# Design review: a helical minibinder against an actinomycete DUF1707 domain-containing protein

The binder covers a surface of neighbouring β-strands and their loops on a DUF1707 domain-containing protein from Actinomycetes. Small glycine, alanine and serine residues make up much of this patch, alongside a tryptophan, several histidines and a few charged side chains. The structures and all effects on binding are computational predictions, not experimental measurements.

Target sequence: MSAPENPPSLRASDADRDRTIDVLRGAVSDGRLDPAEFDERLTAALTARTMEALSALTADLGASPAVSPPAVPVPDRLTIRERHGSVRREGPWTLPRRLEVRTAWSGVLLDLTSAVRGASELVIELKVSGGAIELLLAPGMEVDANELSARHSAVSIDRAPGDNVPETLRVRVVGRIKHGHLVARWQGRD

Starting binder: SNYSRRLFELLTPEQMQTVARIQDLMYKQQPITAEGFEEFMRMLYEAYQRGGMEELERILRALQ

Structure prediction before any mutation:
């Protein structure tokens, strides 16, 4: 009896659990999992001791190594500059760690719903005079604008859908806006 | 083309303060979206084409 018929399951490392959790976050952000399913699988992933247990949690999600979140380097900073114009960022654009929005009297749409995310936080720094800045968000994205300086401006941040949805991206809005409007709303809330 | 650019080309920075005040009063209760901003600038451009700064000032007075 020198060789077992079934080899022992491989033990999971902390890094293996983290990778599984990243796949689960992606799946809730793109709608393959609902929040209740995500919570159940997240709990199981945090306590999983074997690779078989972790693999089972993502087997139905297409979480092969070839389908893992893109290993795109996270840009440190991007700057949007526009004067008296229109800017639209939508589709699978890569989010930086810090997005500087330097605009005057422009309409700006930042659609984050399909954006490529390499980090858990996005800092949006506004240097805005006039116009409107619109953020479109997906479930699991949260917005914090407590550090934004606003003068002669209006800021409206809708309620994110789904209580207790695990956070997959934190968007922190900072800087200054004058004679401008900031609207943050979540896709699927027409 | 872009109405914000068209209006900026016609107005001084001081006259743009009137535009800023109109925006502040008209949208004080509900911030405008990016598309709504383009519609707002179109309305102001068309008003300016009708009666220049006198028309913009008339709109401002009506909102006060």
């Amino acid at each position: 009896m020198s060789a077992p018929e079934n080899p022992p399951s491989l033990r999971a490392s902390d890094a293996d659990r983290d990778r599984t959790i990243d796949v689960l976050r992606g799946a809730v952000s793109d709608g393959r999992l609902d929040p209740a399913e995500f919570d159940e699988r997240l709990t199981a992933a945090l306590t999983a001791r074997t690779m078989e247990a972790l693999s089972a949690l993502t087997a139905d999600l297409g979480a092969s190594p070839a389908v893992s979140p893109p290993a795109v380097p996270v840009p440190d900073r991007l700057t949007i500059r526009e004067r008296h114009g229109s800017v639209r960022r939508e589709g699978p654009w890569t989010l930086p760690r810090r997005l500087e929005v330097r605009t005057a009297w422009s309409g700006v749409l930042l659609d984050l719903t399909s954006a490529v995310r390499g980090a858990s936080e996005l800092v949006i720094e506004l240097k805005v005079s006039g116009g409107a800045i619109e953020l479109l968000l997906a479930p699991g994205m949260e917005v914090d604008a407590n550090e934004l300086s606003a003068r002669h401006s209006a800021v409206s941040i809708d309620r994110a859908p789904g209580d207790n949805v695990p956070e997959t991206l934190r968007v922190r809005v900072v800087g200054r806006i004058k004679h401008g409007h900031l609207v943050a709303r979540w896709q699927g809330r027409d | 083309s872009n109405y914000s650019r068209r209006l900026f080309e016609l107005l001084t920075p001081e006259q743009m303060q009137t535009v800023a005040r109109i925006q502040d009063l008209m949208y004080k209760q509900q911030p405008i979206t990016a598309e709504g901003f383009e519609e707002f600038m179109r309305m102001l451009y068309e008003a300016y084409q009708r009666g220049g700064m006198e028309e913009l000032e008339r709109i401002l007075r009506a909102l006060q």

The binder has 64 residues. Its first helix lies against target H84, and its second runs past target W105, H179 and H181. The following loop meets the strands around target A154 and H181, and the third helix covers target G107 and A132. Each variant is made from and compared with the reference, the best design up to that point.

## 1. Q23T/P31G

Binder Q23, in helix 2, touches target W105 and H181 and hydrogen-bonds to the H179 backbone. Binder P31, in the loop, rests on target A154, S156 and H181. The variant is strongly disfavored by the calculation, which cannot place it reliably. Threonine may be too short for the hydrogen bond, and glycine may loosen the loop, but the two effects cannot be separated.

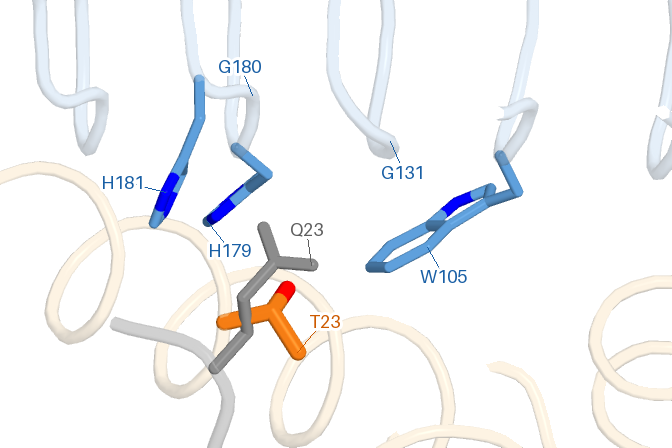
Q23T overlaid on the reference pose near target W105, H179 and H181, with the old side chain gray, the new one orange and target residues blue. Each close-up shows one of several predicted models, with close polar atoms joined by dashes; only those that persist from model to model count as bonds in the text.

## 2. I32L

Binder I32, in the loop, lies against target H181 and hydrogen-bonds to it through its own backbone. The predicted effect is positive, and this variant becomes the reference. Leucine makes the same contacts, so they do not explain the gain. Moving the side-chain branch farther from the backbone may let the loop settle more comfortably.

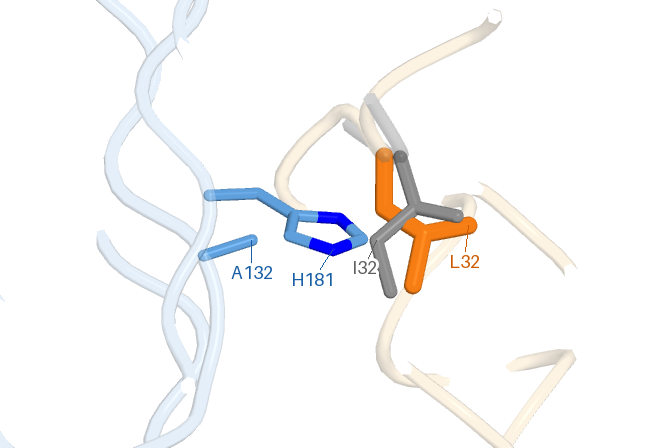
I32L beside target A132 and H181.

## 3. R5L/F8T

In helix 1 of the reference, R5 forms a salt bridge with target E82, and F8 leans on target H84. This is a far poorer predicted binder, with no dependable bound arrangement. Leucine cannot pair with a carboxylate, and threonine is smaller than phenylalanine and less suited to a helix. Either change could be responsible.

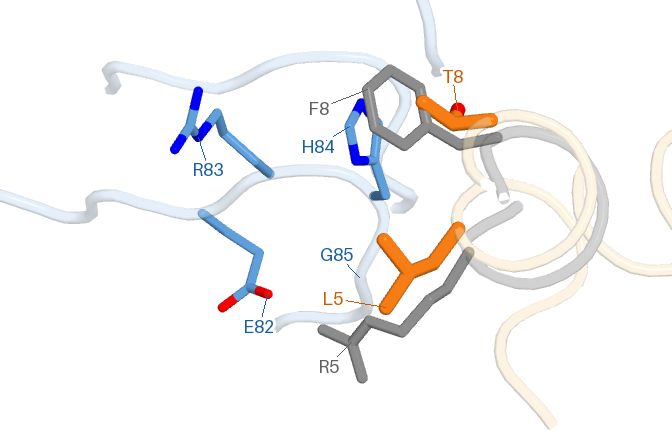
R5L/F8T overlaid on the reference pose near target E82, R83 and H84.

## 4. L32I/E38N

Binder L32 holds target H181 through packing and a backbone hydrogen bond, while E38, in helix 3, only grazes target G85, S86 and G107. The calculation disfavors the pair. I32 touches target A132 and H181 but lacks the hydrogen bond here, and N38 makes no lasting contact. The result agrees with the earlier preference for leucine, although E38N may contribute.

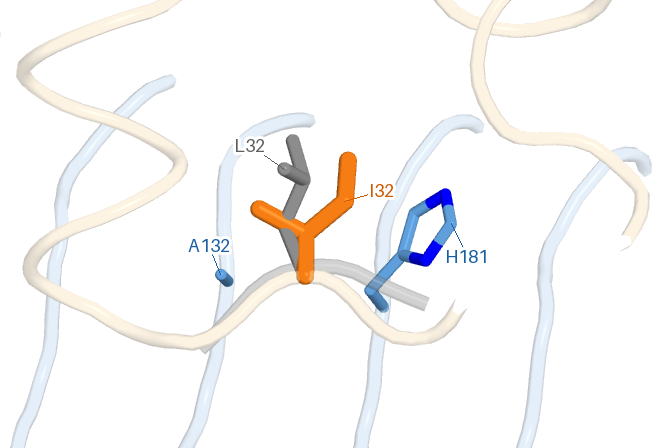
L32I beside target A132 and H181.

## 5. F8S/A34M

Binder F8 touches target H84. A34, at the start of helix 3, sits on target G107 and L109, with its backbone hydrogen-bonded to E134. The variant is a better predicted binder, and both mutations pass into the reference.

S8 still touches H84, while M34 keeps the alanine's contacts and extends to target S86 and R88. The flexible methionine plausibly covers strand surface that alanine leaves open, though the gain cannot be assigned to either mutation alone.

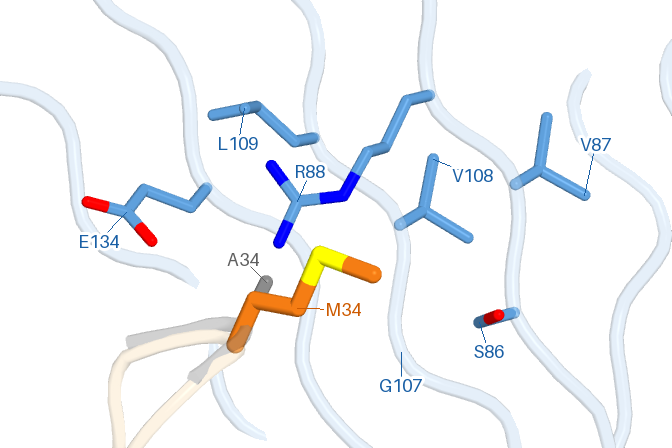
A34M among target S86, R88, G107, L109 and E134.

## 6. S1T/Y27D

The binder's terminal S1 has no persistent contact, and Y27, in helix 2, lies against target H181. The predicted effect is neutral, so the reference stands. Neither new residue engages the target. Binder M26 now meets H181, D24 reaches target H152, and the Q23 hydrogen bond moves from the backbone of target H179 to that of G131. These adjustments may make up for the missing aromatic ring.

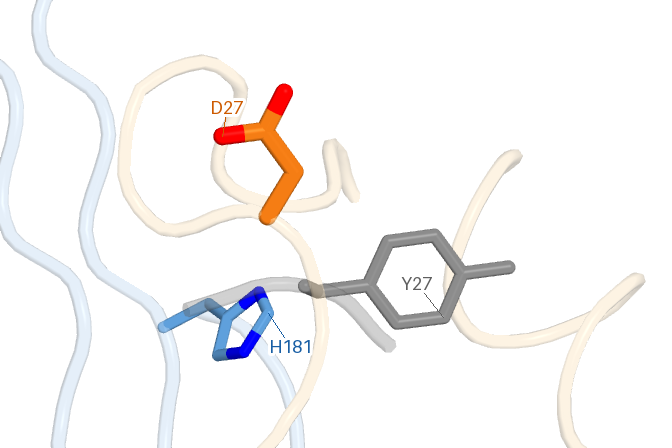
Y27D with target H181.

## 7. P31L/F37L

Binder P31 now spans target A154, V155, S156, H181 and V183. F37, in helix 3, covers target W105, S106, G131 and A132. The predicted effect is strongly negative, and no trustworthy complex emerges. Both positions stay hydrophobic, which suggests that shape matters: leucine offers neither proline's backbone restraint nor phenylalanine's flat face. Their separate costs are unknown.

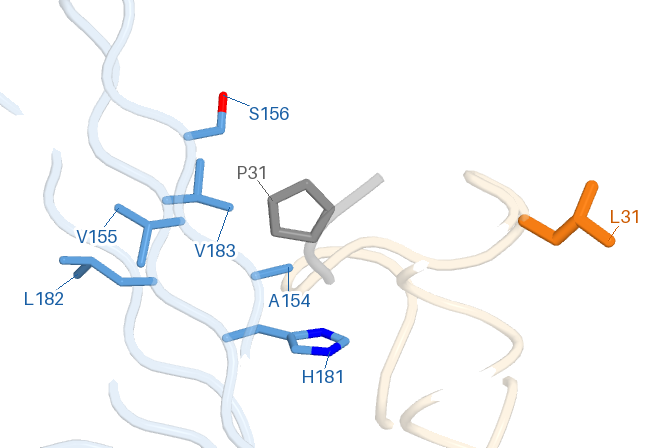
P31L overlaid on the reference pose near target A154, S156, H181 and V183.

## 8. P31T/T33M

Both mutations fall in the binder's loop, where P31 sits on the strands around target S156 and H181, and T33 touches target E134. The calculation heavily disfavors this variant and leaves its placement uncertain. Losing the proline may free the loop from a useful conformation. Methionine could also be a poor substitute for a short polar residue just before a helix.

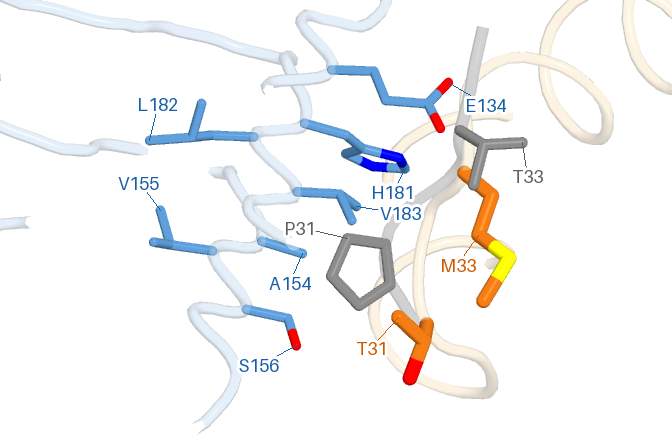
P31T/T33M overlaid on the reference pose near target E134, S156, H181 and V183.

## 9. R5E/Q23K

In the current reference, R5 only brushes target E82 and H84, whereas Q23 contacts target W105 and H181 and bonds to the H179 backbone. The result is a much poorer predicted binder whose contacts cannot be read reliably. Glutamate may be repelled by E82, and lysine may carry a charge into a confined site suited to a neutral amide. Either could account for the loss.

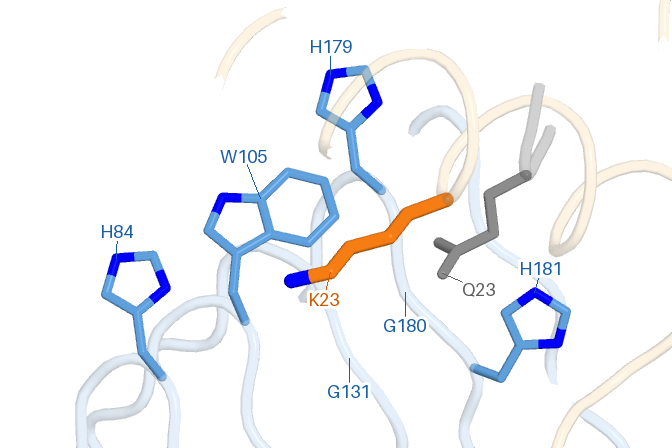
Q23K near target W105, G131, H179 and H181.

## 10. P31F/T33I

Binder P31 lies across the strands bearing target A154 and V183, with T33 next to target E134. The predicted effect is large and negative, and the model settles on no credible binding mode. Phenylalanine may be too bulky here, and isoleucine removes a hydroxyl near the target's carboxylate. Each proline replacement has fared badly, but always with a second mutation, so the case for P31 is circumstantial.

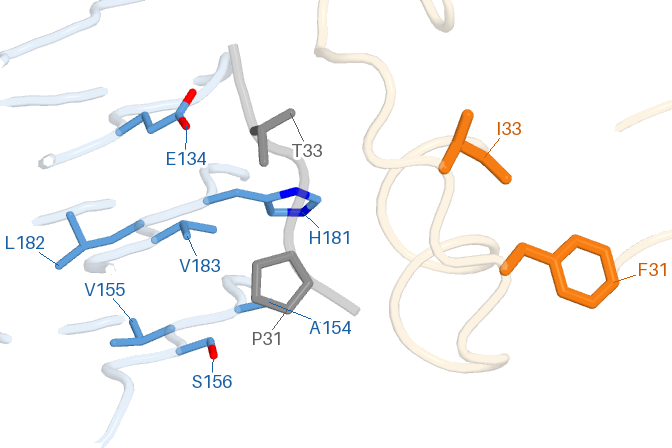
P31F/T33I overlaid on the reference pose near target E134, A154, H181 and V183.

## 11. D24K

Binder D24, in helix 2, hydrogen-bonds to target H179. This single mutation is strongly disfavored by the calculation. K24 loses the bond and merely skims target H152, while binder P31 loses contact with target V183. A short carboxylate can accept a hydrogen bond from histidine, and a long, positively charged lysine probably has the wrong reach and chemistry to replace it.

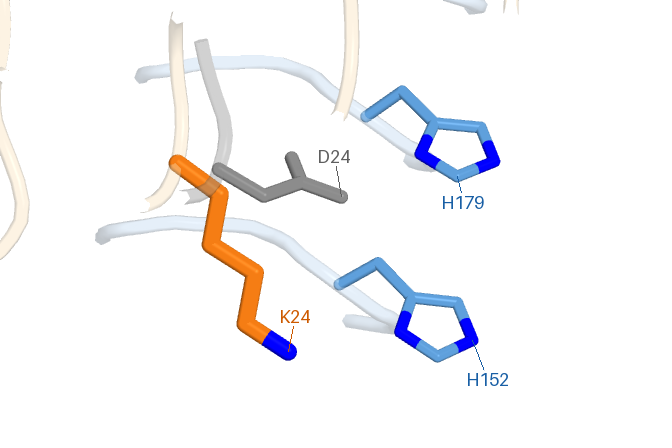
D24K with target H152 and H179.

## 12. M34T

Binder M34 reaches across target S86, R88, G107 and L109, and its backbone bonds to E134. The variant is about as good a predicted binder, and methionine stays in the reference. T34 gives up S86 and R88, keeps the other contacts, and adds target V108 and a side-chain hydrogen bond to E134. The polar interaction appears to compensate for the shorter reach.

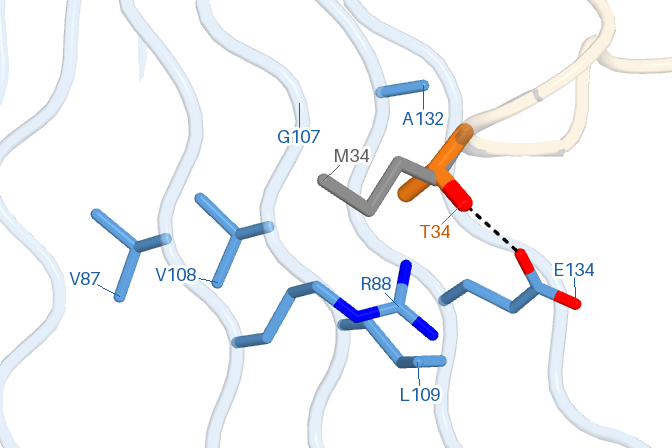
M34T near target G107, V108, L109 and E134.

## 13. M34E

This mutation replaces the same binder methionine, which lies over target G107 and L109 and is anchored to E134. The predicted effect is sharply negative, with no reliable docked structure. Since methionine and threonine both serve here, charge is a likelier cause than size. The new carboxylate would sit near target E134 and be partly shielded from water.

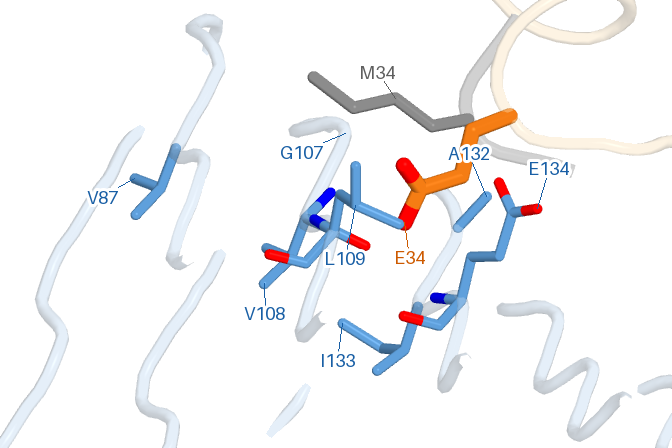
M34E overlaid on the reference pose near target G107, L109 and E134.

## 14. S1I

S1, at the binder's N-terminus, has no stable partner on the target. The calculation is essentially indifferent to the mutation, which is not carried forward. I1 also stays free, as might be expected at an exposed chain end. Elsewhere, binder R5 gains a hydrogen bond to the target H84 backbone and D24 touches target H152, without a net benefit.

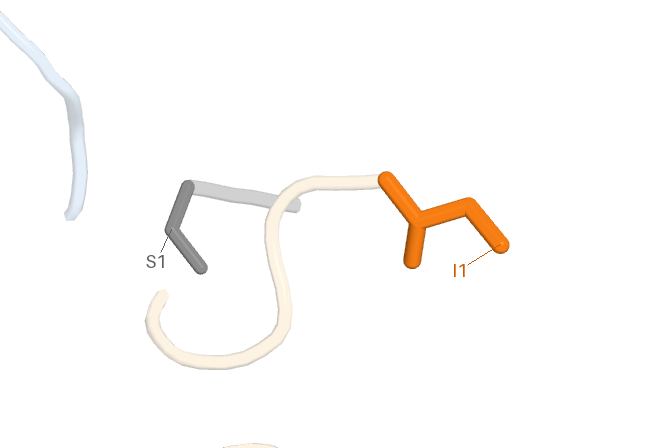
S1I with the reference binder overlaid on the variant's pose and no target residue near enough to draw.

## 15. Y27L/F37L

Binder Y27 touches target H181, and F37 lies over target W105, S106, G131 and A132. Replacing both rings gives a far poorer predicted binder that cannot be positioned with confidence. Suspicion falls more on F37L, because variant 6 tolerates the loss of Y27. Leucine differs from the aspartate used there, however, so Y27L may carry its own cost.

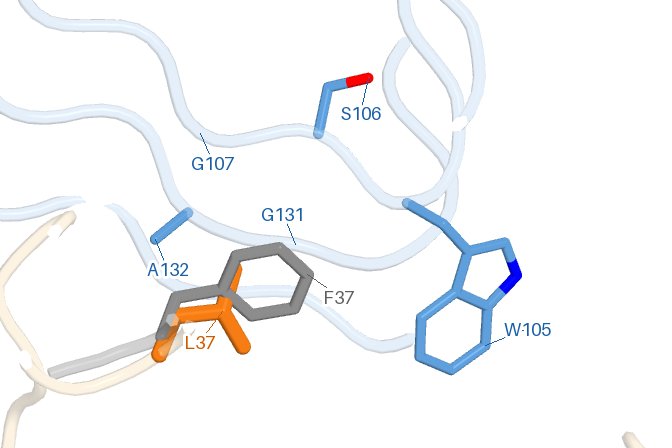
F37L near target W105, S106, G131 and A132.

## 16. L32V

Binder L32 rests against target H181 and makes a backbone hydrogen bond to it. The predicted effect is negative. Valine preserves both interactions, so the contacts give no explanation. Like isoleucine, it branches at the β-carbon, and leucine's advantage over both suggests that bulk next to the backbone suits this loop less well.

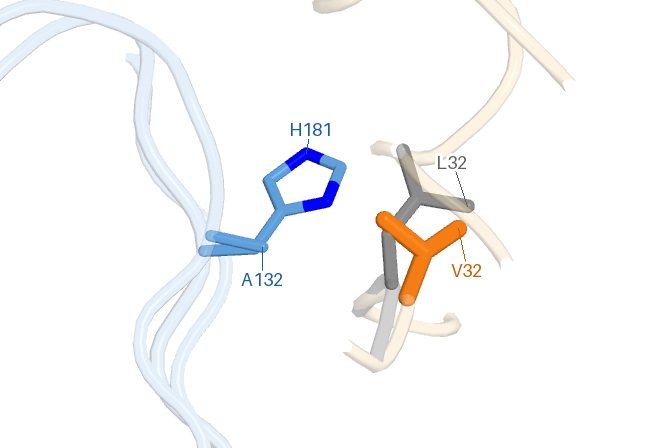
L32V beside target A132 and H181.

## 17. S8D/L44I

Binder S8 touches target H84, while L44, in helix 3, makes no sustained contact. The variant is favored by the calculation and becomes the reference, with both mutations retained.

D8 keeps the H84 contact and forms a salt bridge with target R83. I44 stays off the interface, but binder M41 now meets target W105, and S4 gains a backbone hydrogen bond to H84. The charge pair is an attractive explanation, although I44 could also help by adjusting the binder's internal packing.

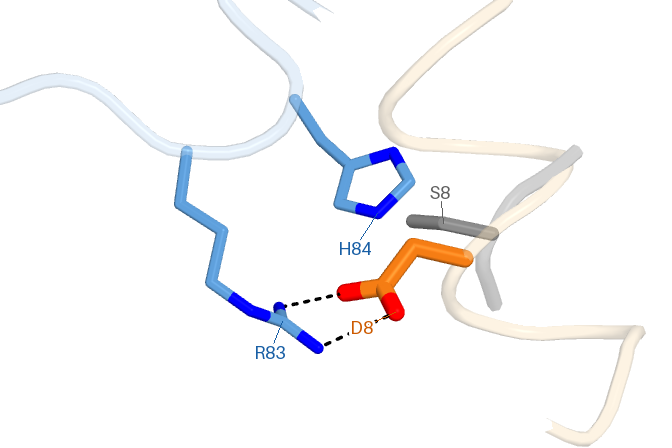
S8D with target R83 and H84.

## 18. N2D/F37L

Binder N2, near the terminus, hydrogen-bonds to the backbone of target H84. F37 covers target W105, S106, G107, G131 and A132. The calculation strongly disfavors the pair.

D2 no longer holds the target, and L37 keeps only G131 and A132. Binder Q23 gains contact with W105 and a hydrogen bond to target H181, while M34 trades target S86 for V108. Leucine probably cannot cover this shallow surface as a flat ring does. Every variant containing F37L suffers a large predicted loss, but none isolates it, and the lost N2 bond may matter too.

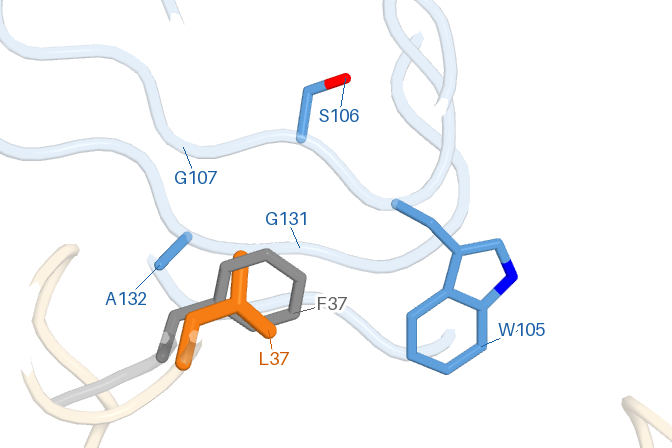
F37L with target W105, S106, G107, G131 and A132.

## The resulting design

Variant 17 is the best overall. It differs from the start by F8D/I32L/A34M/L44I and is a far better predicted binder, with a confidently modelled interface.

Final binder: SNYSRRLDELLTPEQMQTVARIQDLMYKQQPLTMEGFEEFMRMIYEAYQRGGMEELERILRALQ

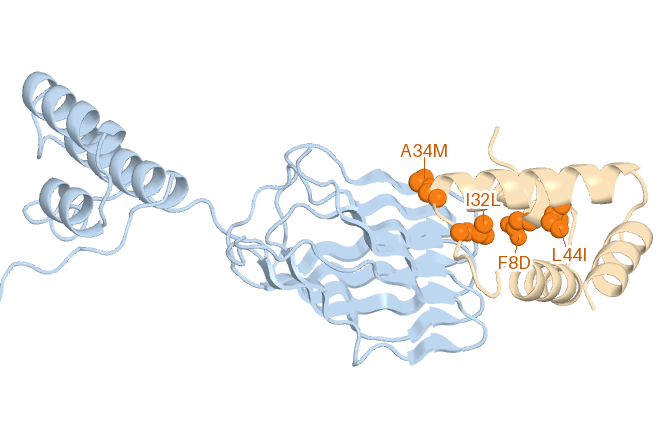
The final complex, with the target pale blue, the binder pale orange and side chains that differ from the start as orange spheres.

## What this target wants from a binder

The clearest predicted preferences come from single mutations. At binder position 24, the calculation strongly favors aspartate, bonded to target H179, over lysine. At position 32, beside target H181, it favors leucine over β-branched isoleucine or valine. Position 34 can take a methionine that spreads across the strands or a threonine that bonds to target E134, while glutamate is strongly disfavored.

Paired mutations give less direct support for keeping binder Q23 as a neutral amide by the target H179 backbone, P31 as a rigid ring against the strands, and F37 as an aromatic face beside target W105. In helix 1, the favored design matches charges, with R5 opposite target E82 and D8 opposite target R83. Binder position 1 tolerates both substitutions tried, and position 27 can do without its ring.

Overall, the predictions favor close coverage of target W105 and the small residues around it, held by hydrogen bonds to the histidines and complementary charges at the edge. They argue against giving up the binder's P31 or F37, or introducing lysine at position 24 or glutamate at position 34.